# Designing a minibinder against a DUF4440 protein

The target was a DUF4440 domain-containing protein from the Sinorhizobium/Ensifer group.

Target sequence: MISPLFLTENRFALFLEMLHFSPPSADGGEISHRNSRRTHYLSTNGNKSGGAGMSDEQAISAVVHLYVDGMAFANEGALRKAFHPDAAIIGNYKGALEWTTRDGFIKTIIETGAAPPGTQPEMDVQKIDITGDTATVRVVDSFAGERYSDHLSLVKIDGRWVIVNKVFHQHA

Starting binder: SLLEIYKAKYEQLKEEQKNPEYNEMILELLKILIETAEKIIKILEAGDPNGEEEYKKYERRFDHYMYYFLKAVAEYEAQ

The predicted pose of the binder on its target:
């Protein structure tokens, strides 16, 4: 059984290696993606005659953006707006099941910390399914180089879409 | 100790002043990593049987900022 001191020393040894400013030689060690978040979805004012202002799809996409940016930059206000107070966040993280509340998730994000200024969080919305005042979204996002597939459930409450459930898969 | 080596590197980078914008970001990330490592060491030295959750929080924070530190160093050296 590997002790916590041994694991911590291995992380510090890696940290020391990086103080020589010699990144790993593997080209795949850096994610060379320029995931430009096109604002076209926000600027396409594709108004449907059925309602004033933003479509449900656009509103849901905005909530997903709020969540991804709020998570990346440890923005508590953004995360409280994106998630219903009673939302659950559930998934296996490094082989262990996490089942937490919105406030527990926010606490973890704040304690983990914000990405540096200029970070471009990955957000790749793969599907939006809308049924009346309910919706599901499948999105691929990243958190400090860890890639996730999120299954988000949303409801519309008092004219506003909110995430009530996040079930995530952490990619290897 | 390894932590004192890291602190010495922090002071070295602070003095170099090569490309101040990237130096400032790298110094901030390194400072956070040093502070987080100090908290991890204190938790382990305390030997609290209930300290595993606190250790995991700082471990997650350390891994998080290590990712951004490595990325910033790579970008600095590419210039």
């Amino acid at each position: 059984m590997i002790s916590p001191l041994f694991l911590t020393e291995n992380r510090f040894a890696l940290f020391l290696e990086m103080l020589h400013f010699s990144p790993p030689s593997a080209d795949g060690g850096e994610i060379s993606h320029r995931n430009s978040r096109r604002t076209h979805y926000l600027s396409t004012n594709g108004n449907k005659s059925g309602g004033a202002g933003m479509s449900d799809e656009q509103a849901i996409s905005a909530v997903v953006h709020l969540y991804v940016d709020g998570m990346a930059f440890a923005n508590e206000g953004a995360l409280r707006k994106a998630f219903h107070p009673d939302a659950a966040i559930i998934g296996n993280y490094k082989g262990a099941l996490e089942w937490t509340t919105r406030d527990g998730f926010i606490k973890t994000i704040i304690e983990t910390g914000a990405a540096p200024p200029g970070t471009q969080p990955e957000m790749d919305v793969q599907k939006i399914d809308i049924t009346g005042d309910t919706a599901t979204v499948r999105v691929v996002d990243s958190f400090a180089g860890e890639r996730y597939s999120d299954h988000l459930s949303l409801v519309k409450i008092d004219g506003r879409w909110v995430i009530v459930n996040k079930v995530f898969h952490q990619h290897a | 100790s390894l932590l004192e080596i890291y602190k010495a590197k922090y002071e070295q980078l602070k003095e170099e002043q090569k490309n101040p914008e990237y130096n400032e970001m790298i110094l901030e990330l390194l400072k956070i990593l040093i502070e987080t490592a100090e908290k991890i060491i204190k938790i382990l030295e305390a030997g609290d049987p209930n300290g595993e959750e606190e250790y995991k929080k700082y471990e997650r924070r350390f891994d998080h900022y290590m990712y951004y530190f490595l990325k910033a160093v790579a970008e600095y050296e590419a210039q």

All structures and effects on binding below were computed, so they are presumably sensible estimates rather than measurements.

## 1. L2->I + M66->E

L2->I + M66->E left predicted binding about the same, and the starting design remained the parent. Binder L2 had rested against target F12, and binder M66 against target F15. Both contacts disappeared as the binder shifted, but its I34 reached target F15 and its L29 reached target P116, perhaps in compensation.

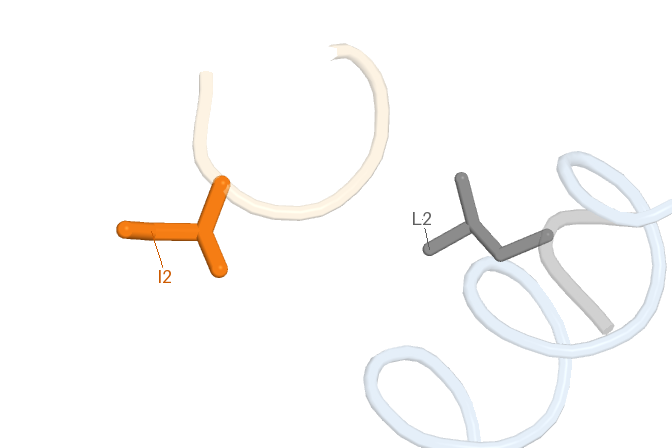
L2->I, with the old binder overlaid on the new pose and no target residue near enough to draw; close-ups show old side chains in gray, new ones in orange and target residues in blue. The close-ups each come from a single predicted structure, whose polar contacts are dashed; the text counts only contacts that most of the models share.

## 2. A37->S + L70->I

The predicted effect of A37->S + L70->I was neutral, so the parent stayed. Despite a shift in pose, binder position 37 still met target F12, and position 70 still met target M18. Each replacement was close to the original in size, which probably preserved the packing.

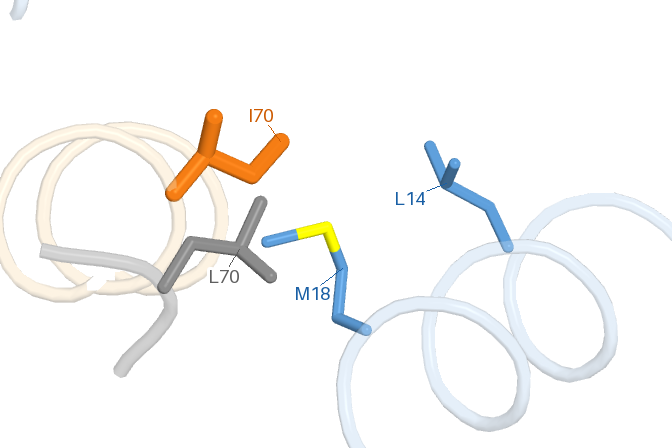
L70->I beside target L14 and M18.

## 3. I40->L + R61->D

The mutant I40->L + R61->D was predicted to bind far worse. Binder R61 had lain against target T112 and hydrogen-bonded to its backbone, whereas binder I40 only grazed the target. Aspartate cannot donate that bond and might repel target E111, but the mutant could not be placed reliably, leaving this explanation tentative.

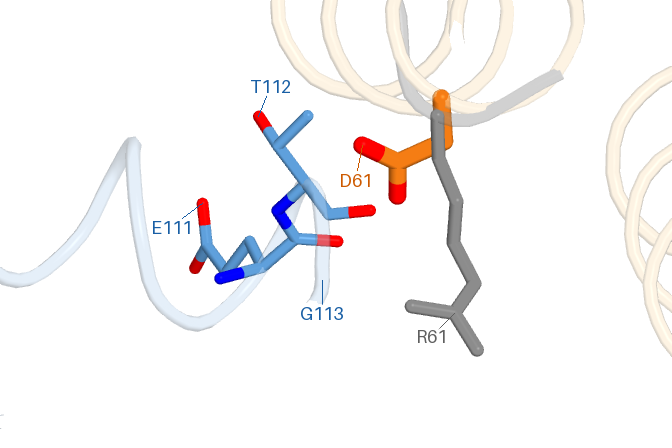
R61->D overlaid on the parent's pose, with target E111, T112 and G113.

## 4. K9->L + Y67->H

With K9->L + Y67->H, the modelled interface deteriorated. Binder K9 had hydrogen-bonded to the backbone of target L19, which a leucine side chain cannot do. The smaller ring at binder position 67 kept target G145 but lost A144. The binder also shifted and gave up some packing on target F15. Either edit could have been responsible.

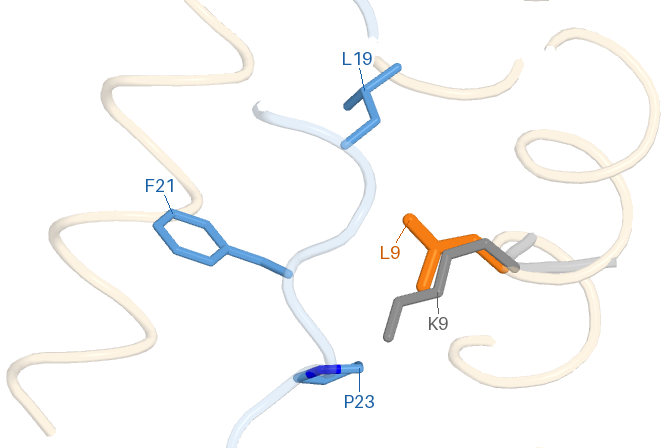
K9->L near target L19, F21 and P23, with the old binder overlaid on the new pose.

## 5. L33->V + F62->Y

Predicted binding hardly changed with L33->V + F62->Y, and neither edit was kept. Binder L33 had touched target F15, and binder F62 had nestled against target R11, F12 and F15. In the shifted pose, V33 had no lasting contact and Y62 only brushed target R11. The contacts did not explain why these losses were tolerated.

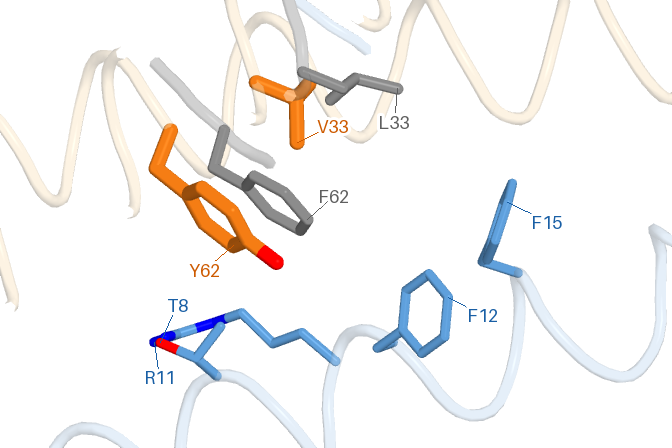
L33->V + F62->Y with target T8, R11, F12 and F15.

## 6. L29->Y + K57->E

L29->Y + K57->E had a strongly negative predicted effect. Binder position 29 only skimmed target P116 before and after. Binder K57 had lain against target E111, so glutamate brought like charges together, which may have outweighed its new salt bridge to target K107. Binder R61 and Y65 also lost their hydrogen bonds to the target backbone, although binder H64 gained one.

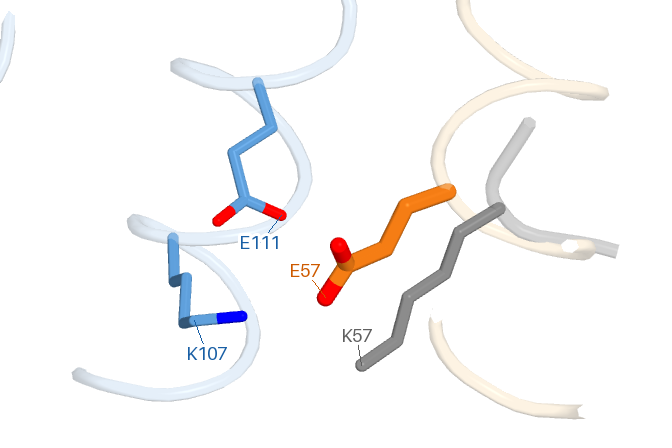
K57->E with target K107 and E111.

## 7. L13->K + R61->Y

Predicted binding was much weaker for L13->K + R61->Y. Binder L13 had made no stable contact, while R61 had bonded to the backbone of target T112. No reliable pose emerged. Aspartate and tyrosine at position 61 had now accompanied similar setbacks, suggesting that arginine itself mattered, though neither edit was tested alone.

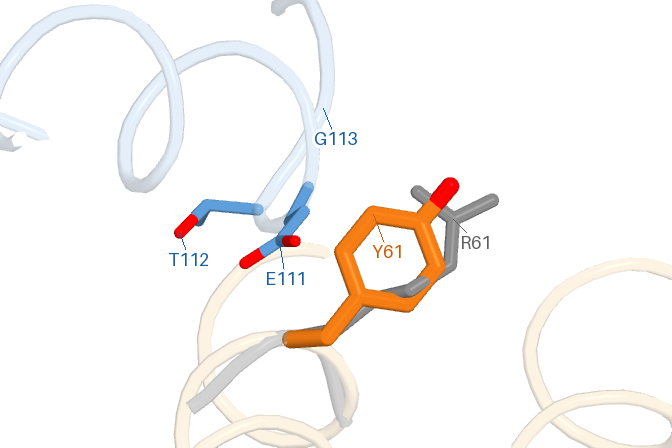
R61->Y placed on the parent's pose, near target E111, T112 and G113.

## 8. I5->K + H64->F

The mutant I5->K + H64->F was predicted to bind better and became the parent. Binder H64 had sat against target T112, F143 and A144 and hydrogen-bonded to the backbone of G113. Phenylalanine gave up the bond but extended the packing across target G113, A114 and A115, suggesting that this largely nonpolar patch suited a hydrophobic ring.

Binder K5 also settled against target L16, which I5 had scarcely reached, so the credit could not be assigned to one edit. The gain came despite binder R60 losing its contacts with target Y93 and E98.

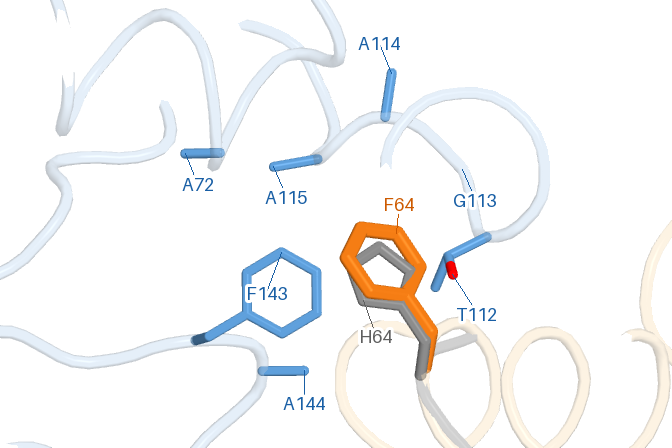
H64->F among target A72, T112, G113, A114, A115, F143 and A144.

## 9. F69->V + L70->H

The modelled interface improved with F69->V + L70->H, and both edits were carried forward. Binder F69 had contacted target F15 and L19, and binder L70 had contacted target M18, yet neither replacement held a steady contact.

The pose was different, and other binder residues covered those hydrophobic side chains: I40, L44 and Y55 met target F15, I41 met target L19, and L2, L3 and F62 met target M18. The benefit plausibly came from this rearrangement.

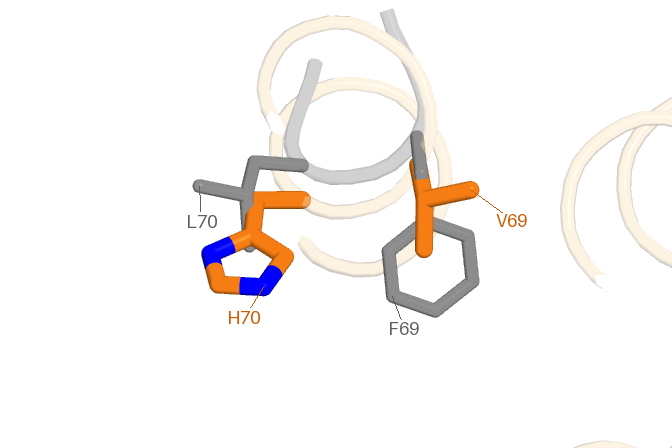
F69->V + L70->H, with the old binder overlaid on the new pose and no target residue within drawing distance.

## 10. L3->V + E45->D

Against the new parent, L3->V + E45->D was predicted to bind worse. The pose changed, with binder V3 retaining target M18 and adding E17. Binder E45 had leaned on target I2, whereas D45 had no regular partner, possibly because aspartate is one carbon shorter.

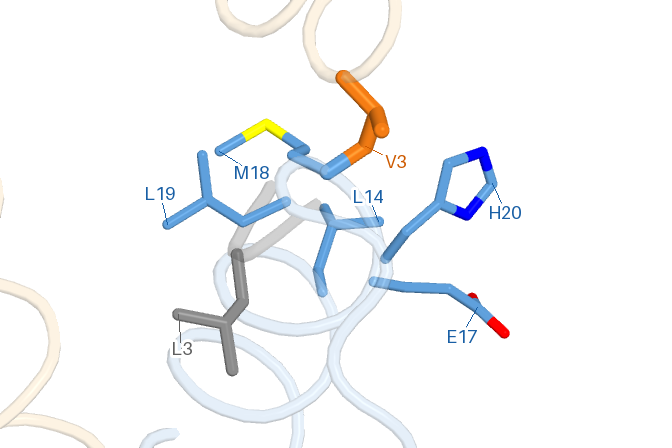
L3->V near target L14, E17, M18, L19 and H20, with the old binder superimposed on the new pose.

## 11. I40->F + Y65->Q

I40->F + Y65->Q made predicted binding far weaker. Binder Y65 had covered target G113 and hydrogen-bonded to the backbone of A114, while glutamine merely grazed target T112. Binder position 40 switched from target F15 to F12, and the shifted binder lost its backbone bonds to target S3 and E17. Both the missing tyrosine and the added bulk at 40 may have contributed.

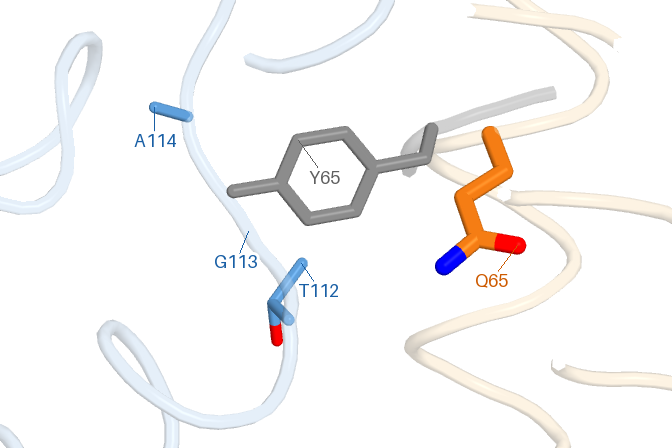
Y65->Q beside target T112, G113 and A114.

## 12. E52->D + Y55->F

For E52->D + Y55->F, the predicted effect was negative. Binder E52 had touched target F6, and binder Y55 had fitted against target F6, L7 and F15. In the mutant's different pose, D52 had no lasting contact and F55 only brushed target P4. Even conservative edits thus appeared able to unsettle this hydrophobic cluster.

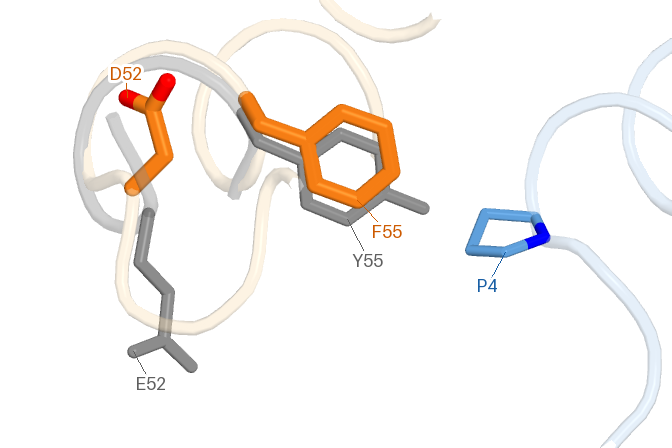
E52->D + Y55->F with target P4, the old binder overlaid on the new pose.

## 13. E59->Y + Y68->F

The modelled interface deteriorated sharply with E59->Y + Y68->F. Binder position 59 traded a salt bridge with target R11 for packing against target F15 and M18. Without its hydroxyl, the ring at binder position 68 kept target A115 and P116 but lost T119 and A144, and the binder's N-terminus also shed contacts. The new packing apparently could not offset these losses.

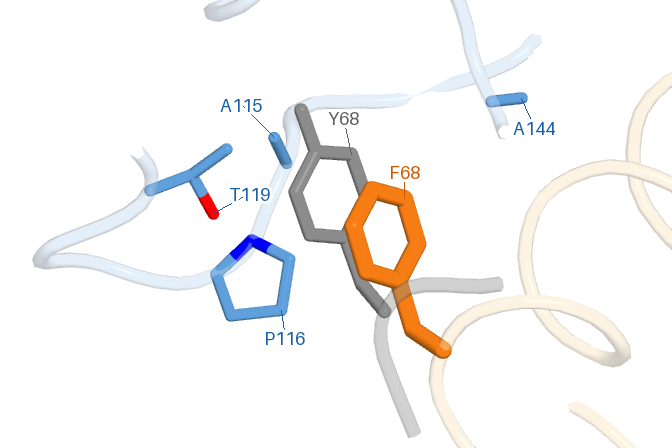
Y68->F with target A115, P116, T119 and A144.

## 14. L2->Y + Y68->I

L2->Y + Y68->I was predicted to bind much worse. Binder L2 had touched target M18 and paired its backbone with target E17, while binder Y68 had spanned target A115, P116, T119 and A144. Isoleucine may have been too short to replace that ring, but without a trustworthy pose the cause remained uncertain.

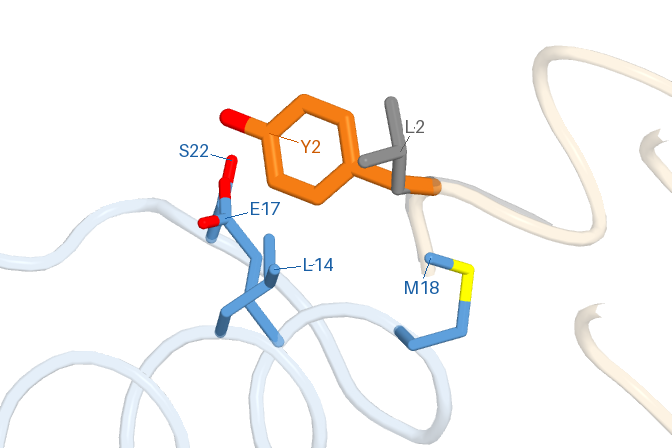
L2->Y overlaid on the parent's pose, with target L14, E17, M18 and S22.

## 15. F64->H + V69->F

F64->H + V69->F, which restored two starting residues, had a large negative predicted effect. Binder H64 regained its bond to target G113 but packed less widely, and binder F69 returned to target F15 and L19 in a different pose. Binder K5 and H70 were still present, so they seemed insufficient to sustain the earlier gains. The separate roles of positions 64 and 69 remained unresolved.

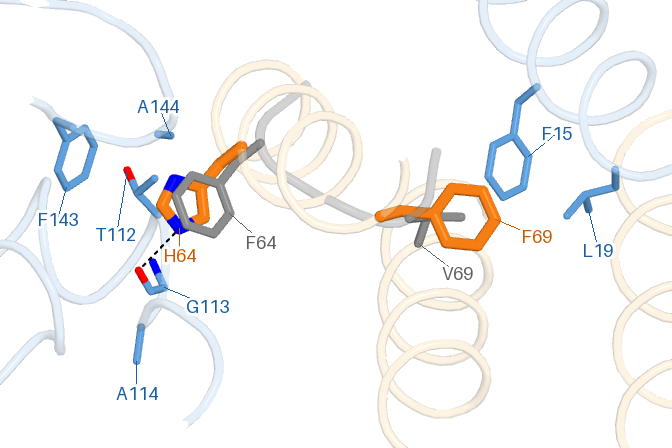
F64->H + V69->F with target F15, L19, T112, G113, A114, F143 and A144, the old binder superimposed on the new pose.

## What the target wanted from a binder

The best design was mutant 9, carrying I5->K + H64->F + F69->V + L70->H. It was predicted to bind far better than the start, with a confidently modelled interface.

Final binder: SLLEKYKAKYEQLKEEQKNPEYNEMILELLKILIETAEKIIKILEAGDPNGEEEYKKYERRFDFYMYYVHKAVAEYEAQ

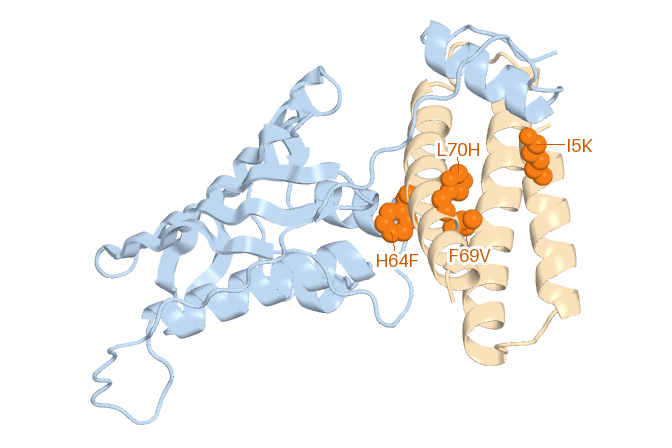
The final complex, with the target in pale blue, the binder in pale orange and side chains changed from the start as orange spheres.

Because edits came in pairs, preferences at single positions were inferences. The predictions favored an aromatic face on the binder's third helix, with phenylalanine at 64 and tyrosines at 65, 67 and 68, against the target stretches around G113 and A144. Beside it, they favored binder K57 near target E111, R61 bonded to the backbone of target T112, and E59 paired with target R11. Binder R60 and D63 supplied further salt bridges but were never edited.

The target's hydrophobic N-terminal region was best covered by binder L2, L3, I40, I41, L44, Y55 and F62, with glutamates at 45 and 52 alongside and a small side chain at 69. The predictions disfavored mutants that put acids near target E111, removed binder R61 or E59, replaced the interface tyrosines, or placed aromatic bulk at binder positions 2, 40 or 69.